# A nanobody against molybdopterin-binding protein, swap by swap

Target, molybdopterin-binding protein: MKVSARNKLAGTVKEVRLGAVMAIVKVQVGDNIVEAAITKDSAEDLGLKAGDQVTAMIKSTSVMIMK

Starting nanobody: EVQLVESGGGLVQPGGSLRLSCAASGRSVSGYWMAWYRQAPGKGRELVAGIFPDGDTEYADSVKGRFTISRDNAKNTLYLQMNSLRPEDTAVYYCVAAKVAAGPDVYILNHGLMYWGQGTLVTVSS

A model of the two together, with the target as the first chain:
């Protein structure tokens, strides 16, 4: 069995920008902004808007480290 | 609206096994993040295991290798297979479901759209 932990960053939606097929959601997490690309349909279905309390759950393999 | 009903809890000796079930109703939960939380007496709720819409799973360090989360989307049901149970696993276990917005690398969970079951008690004692 493969086990994968997702990074969970709780914050407040600062902006939702809808494109044709994708949406960009900016989430304020402490002093940082997390920018998430999600499908437009799922953003609308969830009713995401500025001010919502959310958690961004990011795949471990999608996190890059630079030194 | 999603309703969650847990079952399968009970009294078991250390080293034993239990399988918890969480039947969801009201809506299909196939696109939902689902999880098991537990709350031991006098403690806060902690994440035990979670399963994402893409099938990826996650586990608390304390249960890795002993517990397995799974889901059956056709039955709208979440499971937790608990093996090698220990007294410290004693807790009320809660099923959780949240609809998420999805992208290729991320899910967004809205805290206002989480659903909780009422819990099932698991007691591990000699």
């Amino acid at each position: 069995m493969k086990v994968s932990a997702r990074n969970k960053l709780a914050g407040t939606v600062k902006e939702v920008r809808l494109g044709a097929v994708m949406a960009i959601v900016k989430v304020q997490v402490g002093d940082n902004i997390v920018e998430a690309a999600i499908t437009k349909d799922s953003a609308e279905d969830l009713g995401l808007k500025a001010g919502d309390q959310v958690t961004a759950m990011i795949k471990s393999t999608s996190v890059m480290i630079m030194k | 609206e999603v309703q969650l009903v847990e079952s399968g809890g009970g009294l078991v000796q250390p080293g034993g096994s239990l399988r918890l079930s969480c039947a969801a109703s009201g809506r299909s939960v196939s696109g939902y993040w689902m999880a098991w939380y537990r709350q031991a007496p006098g403690k806060g709720r902690e994440l035990v295991a979670g399963i994402f819409p893409d099938g990826d799973t996650e586990y608390a360090d304390s249960v890795k290798g002993r517990f397995t989360i799974s889901r059956d989307n056709a039955k709208n049901t979440l499971y937790l297979q608990m093996n090698s149970l220990r007294p410290e696993d004693t807790a009320v276990y809660y099923c959780v479901a949240a609809k998420v917005a999805a992208g290729p690398d991320v899910y967004i969970l809205n805290h206002g759209l989480m659903y909780w079951g009422q819990g099932t008690l698991v007691t591990v004692s000699s």

The binder's CDR3 loop runs along the target strand from Q53 to K59, pairing backbone to backbone, and lies against the target helix bearing S42 and L46. CDR2 meets the target's positively charged R6, K8 and K59.

All structures here are computed models, and the binding outcomes are predictions drawn from them rather than measurements. Numbering is sequential along each chain, not an antibody scheme, and residues belong to the binder unless marked as the target's.

## Trial 1: D54→Q and G103→I

Q: Weaker or stronger: the binder with D54→Q and G103→I?

A: Much weaker, by prediction. D54 in CDR2 forms a salt bridge with target K59, and G103 in CDR3 skims target A37, I38 and T39. The variant has no reliable modeled placement. Removing the charge or crowding the glycine's space could each be responsible.

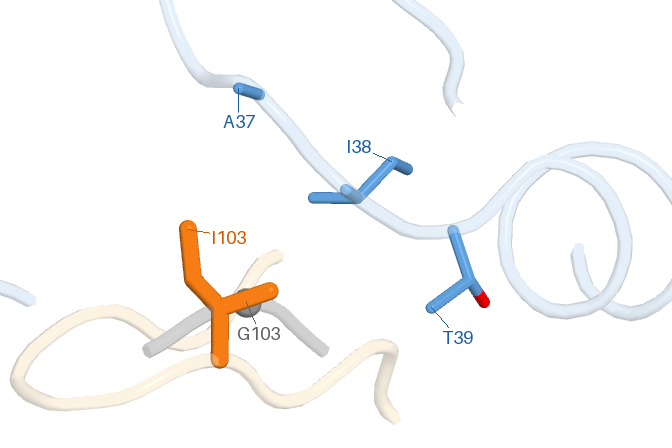
G103→I beside target A37, I38 and T39, with the old side chain gray, the new one orange and target residues blue. Here and below, any dashes link polar atoms that lie close in one sampled model; some don't hold up in repeat predictions, and the text doesn't count them.

## Trial 2: F52→T and D105→G

Q: Which bin fits F52→T with D105→G: stronger binder, weaker binder, or no change?

A: No real change is predicted, so the starting design stays. T52 still rests against target R6 but loses the phenylalanine's contact with target M57. G105 gives up the aspartate's hydrogen bond to target S62 while keeping the backbone bond to target K59. Neither original side chain appears essential here.

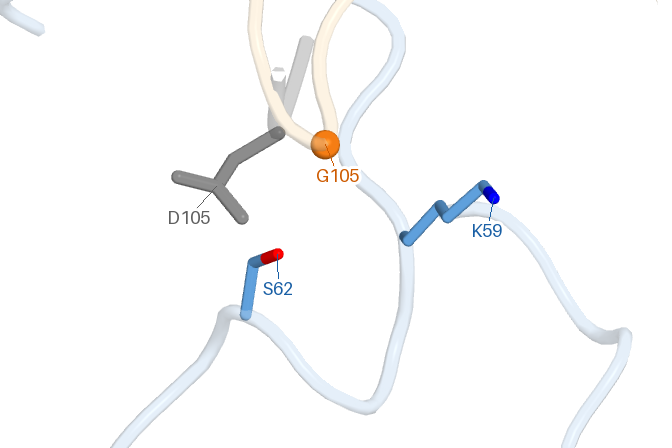
D105→G beside target K59 and S62.

## Trial 3: A102→S and Y107→V

Q: Do A102→S and Y107→V reduce the binder's affinity for the target?

A: No, predicted affinity increases, and both CDR3 swaps carry forward. S102 keeps the alanine's backbone hydrogen bonds to target T39 and S42. V107 loses the ring's packing against target R6 and M57 but stays paired with the latter's backbone. The contacts do not explain the gain, though valine's preference for strands may contribute.

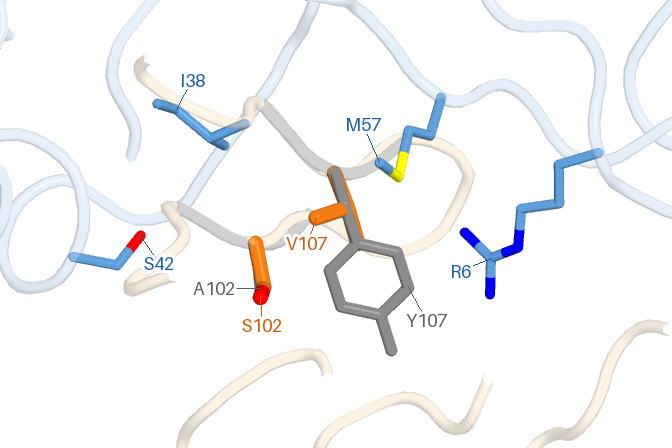
Y107→V and A102→S with target R6, I38, S42 and M57.

## Trial 4: A101→S, S102→I and I108→L

Q: Are A101→S, S102→I and I108→L worth making?

A: Probably not; binding is predicted to fall sharply. S101 gains a hydrogen bond to target S42 but leaves target L46, while I102 keeps its backbone bonds. L108 trades target L48 and V54 for target V25 and I38. This hydrophobic patch may be sensitive to side-chain shape, although no swap is tested alone.

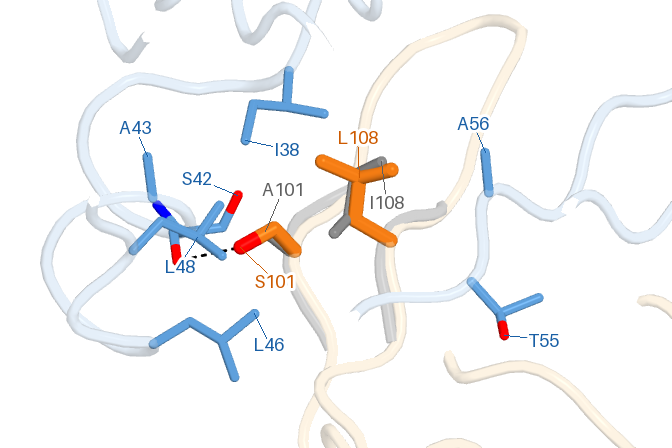
I108→L and A101→S with target I38, S42, L46, L48 and A56.

## Trial 5: G103→S, L109→M and H111→K

Q: Plainly, do G103→S, L109→M and H111→K help or harm binding?

A: They harm predicted binding badly. S103 adds a hydrogen bond to target A37, and M109 preserves the leucine's contacts. K111, however, loses the histidine's hydrogen bonds to target Q53 and T55 and its packing against target V54. Loosening this end of the strand pairing is a plausible cause.

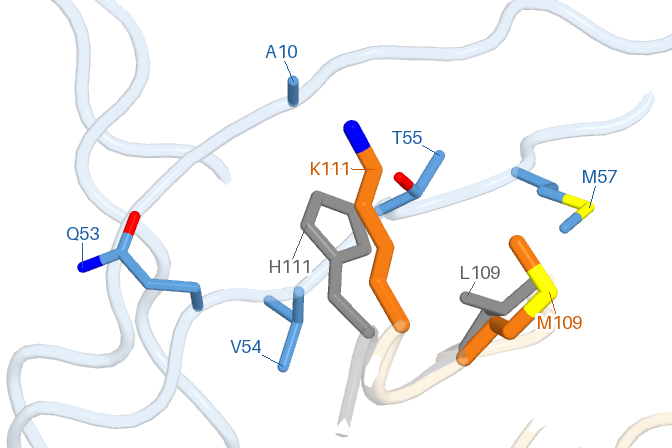
H111→K and L109→M with target A10, Q53, V54, T55 and M57.

## Trial 6: L109→M and N110→L

Q: Do L109→M and N110→L improve or worsen binding to the target?

A: Neither; the prediction looks neutral, and the pair is set aside. M109 keeps its backbone bond to target T55 but loses packing with target M57. L110 stays against target L46 and replaces a hydrogen bond to target D52 with packing, suggesting that this bond is dispensable.

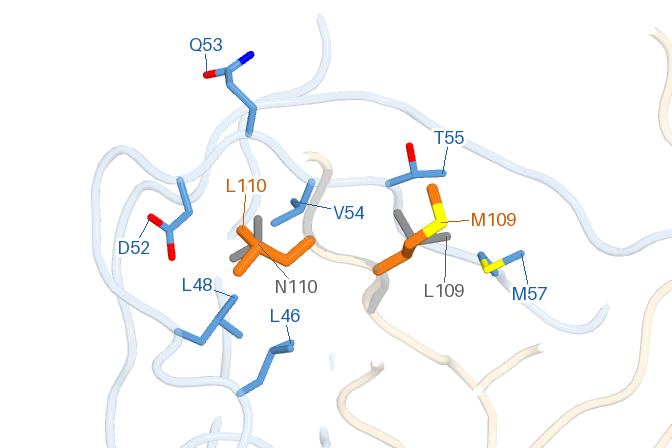
N110→L and L109→M with target L46, D52, T55 and M57.

## Trial 7: D56→E, I108→G and H111→L

Q: Weaker or stronger: the binder with D56→E, I108→G and H111→L?

A: Far weaker in the prediction, with no dependable bound structure. In the best design so far, D56 pairs with target R6, I108 nestles among target A36, L48, V54 and A56, and H111 hydrogen-bonds to target T55. Glycine removes a hydrophobic anchor, leucine has no polar side chain, and glutamate moves the charge outward. Any of these could contribute.

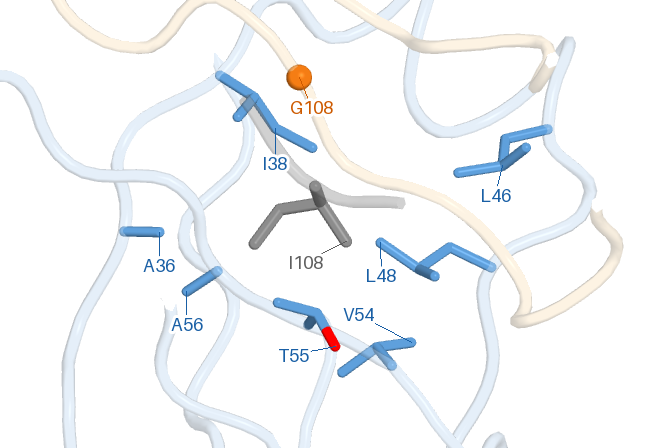
I108→G, with the variant laid onto the earlier design's pose, among target A36, L48, V54 and A56.

## Trial 8: T57→I and A101→L

Q: Where do T57→I and A101→L belong: stronger binder, weaker binder, or no change?

A: Weaker binder, by a wide predicted margin. I57 adds backbone bonds to target K2 and S4, and L101 extends its packing to target I38, A43 and L48. Yet I108 loses target L48, N110 loses target L46, and K99 loses a hydrogen bond to target D45. The larger leucine may gain contacts at its neighbors' expense.

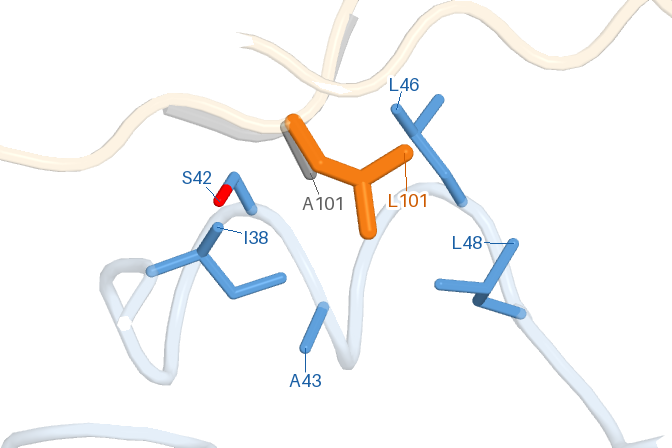
A101→L with target I38, S42, A43, L46 and L48.

## Trial 9: D105→E and I108→E

Q: Do D105→E and I108→E reduce the binder's affinity?

A: Yes, predicted affinity drops steeply, and no convincing complex emerges. E105 lengthens the side chain that bonds to target S62. E108 puts a charge where isoleucine meets the target's nonpolar A36, L48, V54 and A56. Burying a charge is costly, making that swap the likelier cause.

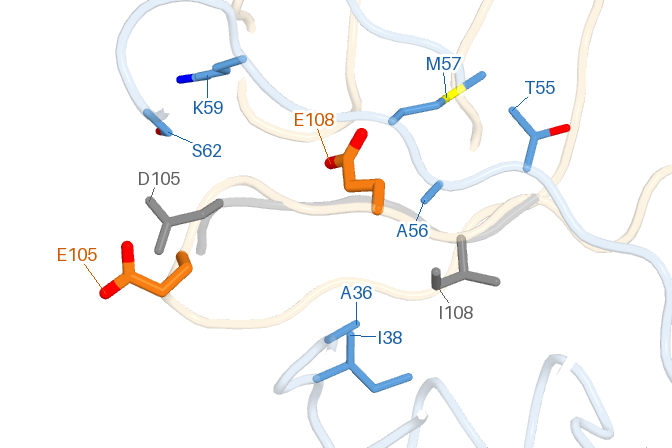
I108→E and D105→E with target A36, I38, A56, K59 and S62.

## Trial 10: A98→G and L109→M

Q: Is A98→G with L109→M worth it?

A: Probably, yes. A gain in binding is predicted, and both swaps join the best design so far. Position 98 has no stable target contact before or after, and M109 retains the leucine's contacts with target T55 and M57. Elsewhere, K64 reaches target K2 and H111 gains a hydrogen bond to the backbone of target V54. Glycine may let CDR3 settle differently, but its effect is not isolated.

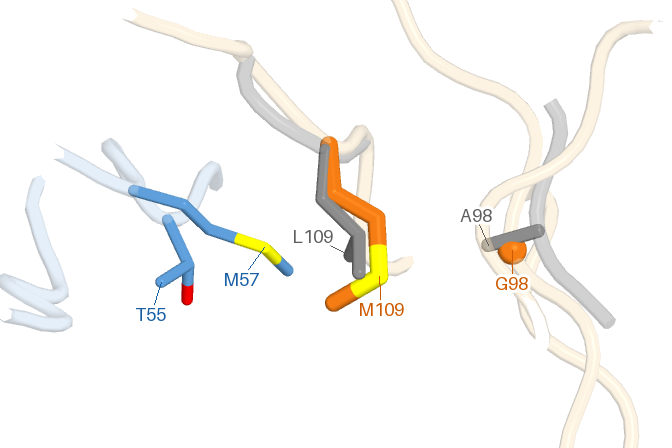
L109→M and A98→G with target T55 and M57.

## Trial 11: G103→N, V107→Y and M109→F

Q: In plain terms, do G103→N, V107→Y and M109→F help or harm?

A: They greatly harm predicted binding and leave the binder's placement uncertain. All add bulk to CDR3 where it follows the target closely. The starting design accommodates Y107, so suspicion falls more on N103, near target A37 to T39, or on the rigid F109 ring replacing a flexible chain against target M57.

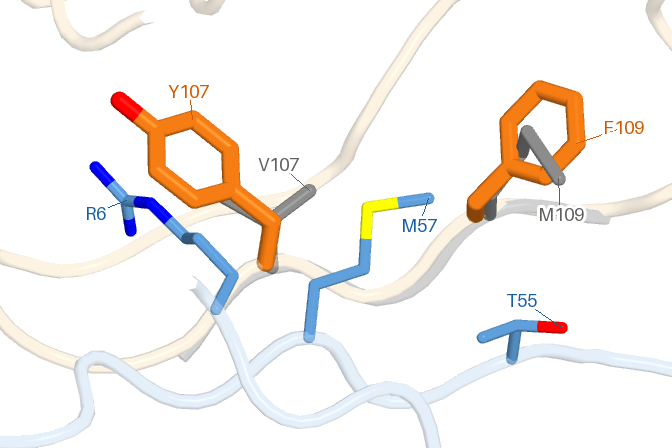
M109→F and V107→Y with target R6, T55 and M57.

## Trial 12: E58→I and L113→V

Q: Does E58→I with L113→V improve or worsen binding?

A: It worsens predicted binding severely. E58 touches target A5, hydrogen-bonds to the backbone of target R6 and forms a salt bridge with target K8. Nonpolar I58 keeps none of this, and neighboring Y59 loses its backbone bond to target V3. Position 113 only grazes target L46 either way, which points toward the lost glutamate.

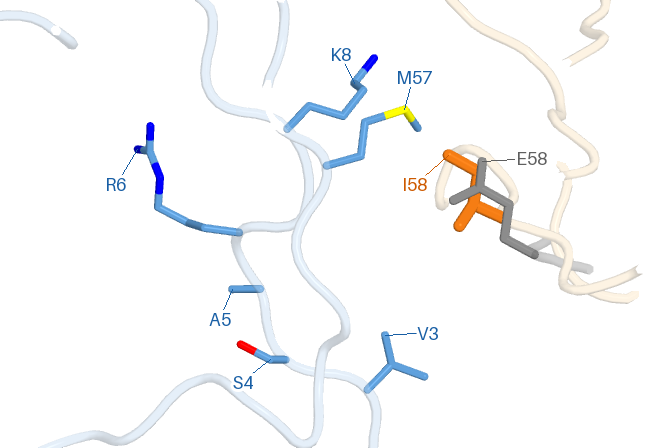
E58→I with target V3, A5, R6 and K8.

## Trial 13: F52→G and Y59→L

Q: Weaker or stronger: the binder with F52→G and Y59→L?

A: It is expected to be much weaker. G52 loses the ring's packing against target R6 and M57. L59 loses the tyrosine's contact with target K2 and backbone pairing with target V3 and A5. The salt bridge from D56 to target R6 also goes, suggesting that CDR2 loosens broadly.

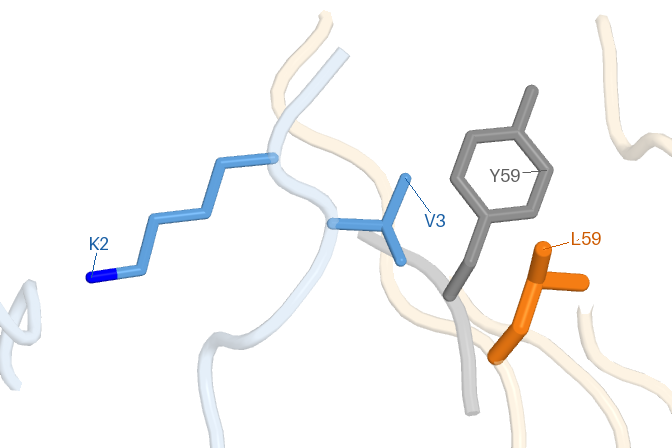
Y59→L beside target K2 and V3.

## Trial 14: F52→W and T57→W

Q: How do F52→W and T57→W sort: stronger binder, weaker binder, or no change?

A: A far weaker binder is predicted. W52 keeps target M57 but loses target R6, while W57 leans against target K2. E58 and Y59 lose hydrogen bonds to target R6 and V3, respectively. The bulky rings may push CDR2 out of alignment.

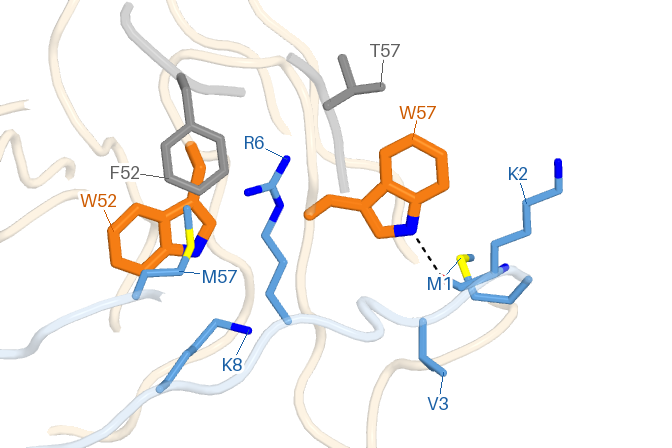
F52→W and T57→W with target K2, V3, R6 and M57.

## Trial 15: N110→L, G112→S and L113→F

Q: Do N110→L, G112→S and L113→F reduce affinity for the target?

A: No, computed affinity rises, and all three enter the best design so far. L110 keeps the asparagine's contact with target L46 and adds packing against target D52. Neither S112 nor F113 touches the target consistently. N110→L also appears in a neutral pair in trial 6, so its packing may not explain the gain; loop shape could matter too.

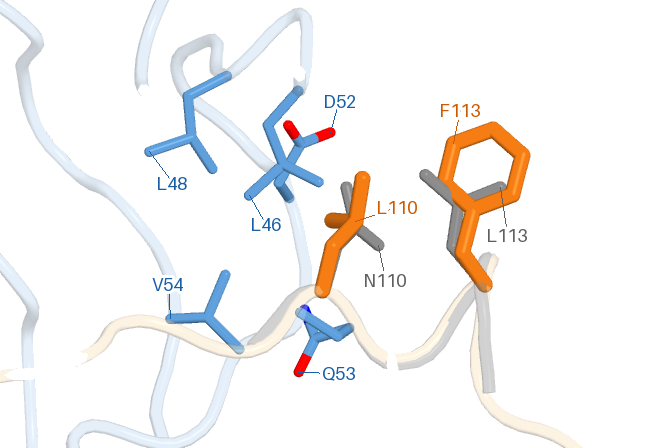
N110→L and L113→F with target L46, L48, D52 and V54.

## Trial 16: F52→Y, E58→N and V100→A

Q: Would F52→Y, E58→N and V100→A be worthwhile?

A: Probably not; a large fall in binding is predicted. Uncharged N58 loses the glutamate's contacts with target A5, R6 and K8. Y52 shifts from target R6 to target K8, and position 100 still only brushes target L46. As in trial 12, Y59 loses its bond to target V3, suggesting that E58 helps position its neighbor.

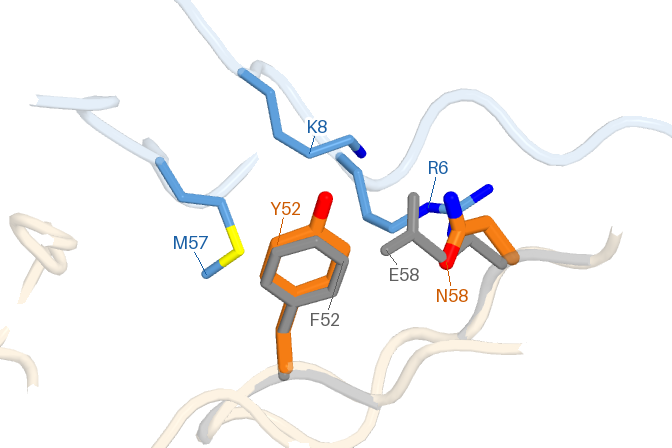
E58→N and F52→Y, with the old binder laid onto the new pose, beside target R6, K8 and M57.

## Trial 17: G55→D and E58→D

Q: Simply put, do G55→D and E58→D help or harm binding?

A: They harm it heavily in the model. The shorter D58 keeps the salt bridge to target K8 but loses target A5 and R6, and Y59 unpairs from target V3 and A5. Charge alone seems insufficient at 58. Position 55 makes no lasting contact either way, though replacing its glycine could strain the loop.

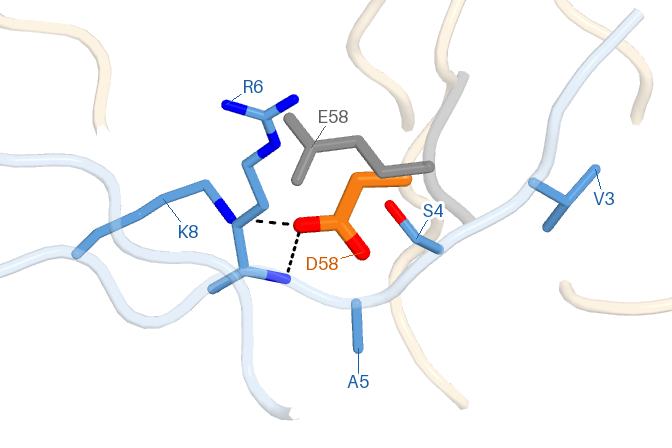
E58→D with target V3, S4, A5, R6 and K8.

## Trial 18: S102→G and D105→Y

Q: Do S102→G and D105→Y improve or worsen binding?

A: They worsen predicted binding. G102 keeps its bond to target S42 but loses backbone pairing with target T39. Y105 loses the hydrogen bonds to target K59 and S62. Since trial 2 tolerates losing target S62, the missing backbone bonds are the likelier explanation.

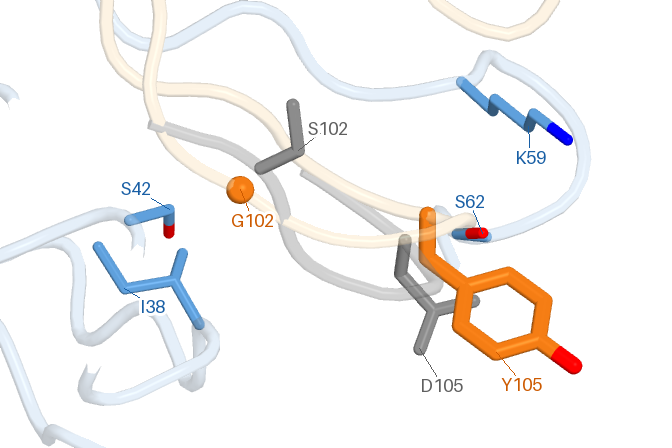
D105→Y and S102→G with target I38, S42, K59 and S62.

## The final design

The overall best comes from trial 15 and is predicted to bind far better than the start. It carries A98→G, A102→S, Y107→V, L109→M, N110→L, G112→S and L113→F, all in CDR3.

Final sequence: EVQLVESGGGLVQPGGSLRLSCAASGRSVSGYWMAWYRQAPGKGRELVAGIFPDGDTEYADSVKGRFTISRDNAKNTLYLQMNSLRPEDTAVYYCVAGKVASGPDVVIMLHSFMYWGQGTLVTVSS

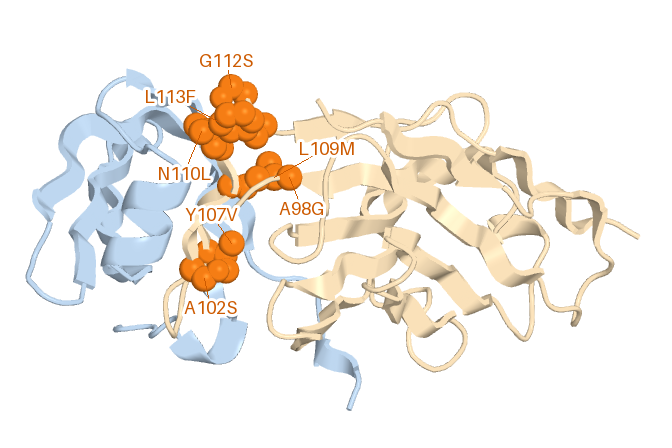
The whole final complex, with the target pale blue, the binder pale orange and side chains that differ from the start as orange spheres.

## What this target wants from a binder

The predictions favor a CDR3 whose backbone pairs with the target: positions 105, 107, 109 and 111 with target K59, M57, T55 and Q53, and position 102 with target T39. They favor isoleucine at 108 for the hydrophobic patch, histidine at 111 for hydrogen bonding, and small residues at 101 and 103. Valine suits 107, leucine or methionine suits 109, and leucine fits at 110.

In CDR2, they favor glutamate at 58, with both the charge for target K8 and the reach for the backbone of target R6. Beside it, Y59 pairs with target V3 and A5, and D56 meets the charge of target R6.

Because the swaps come in groups, each preference is an inference. The predictions weigh against charging or removing the side chain at 108, adding bulk at 101 or 103, shortening or neutralizing E58, and crowding CDR2 with larger rings. They also disfavor new contacts that come at the cost of the existing backbone pairing.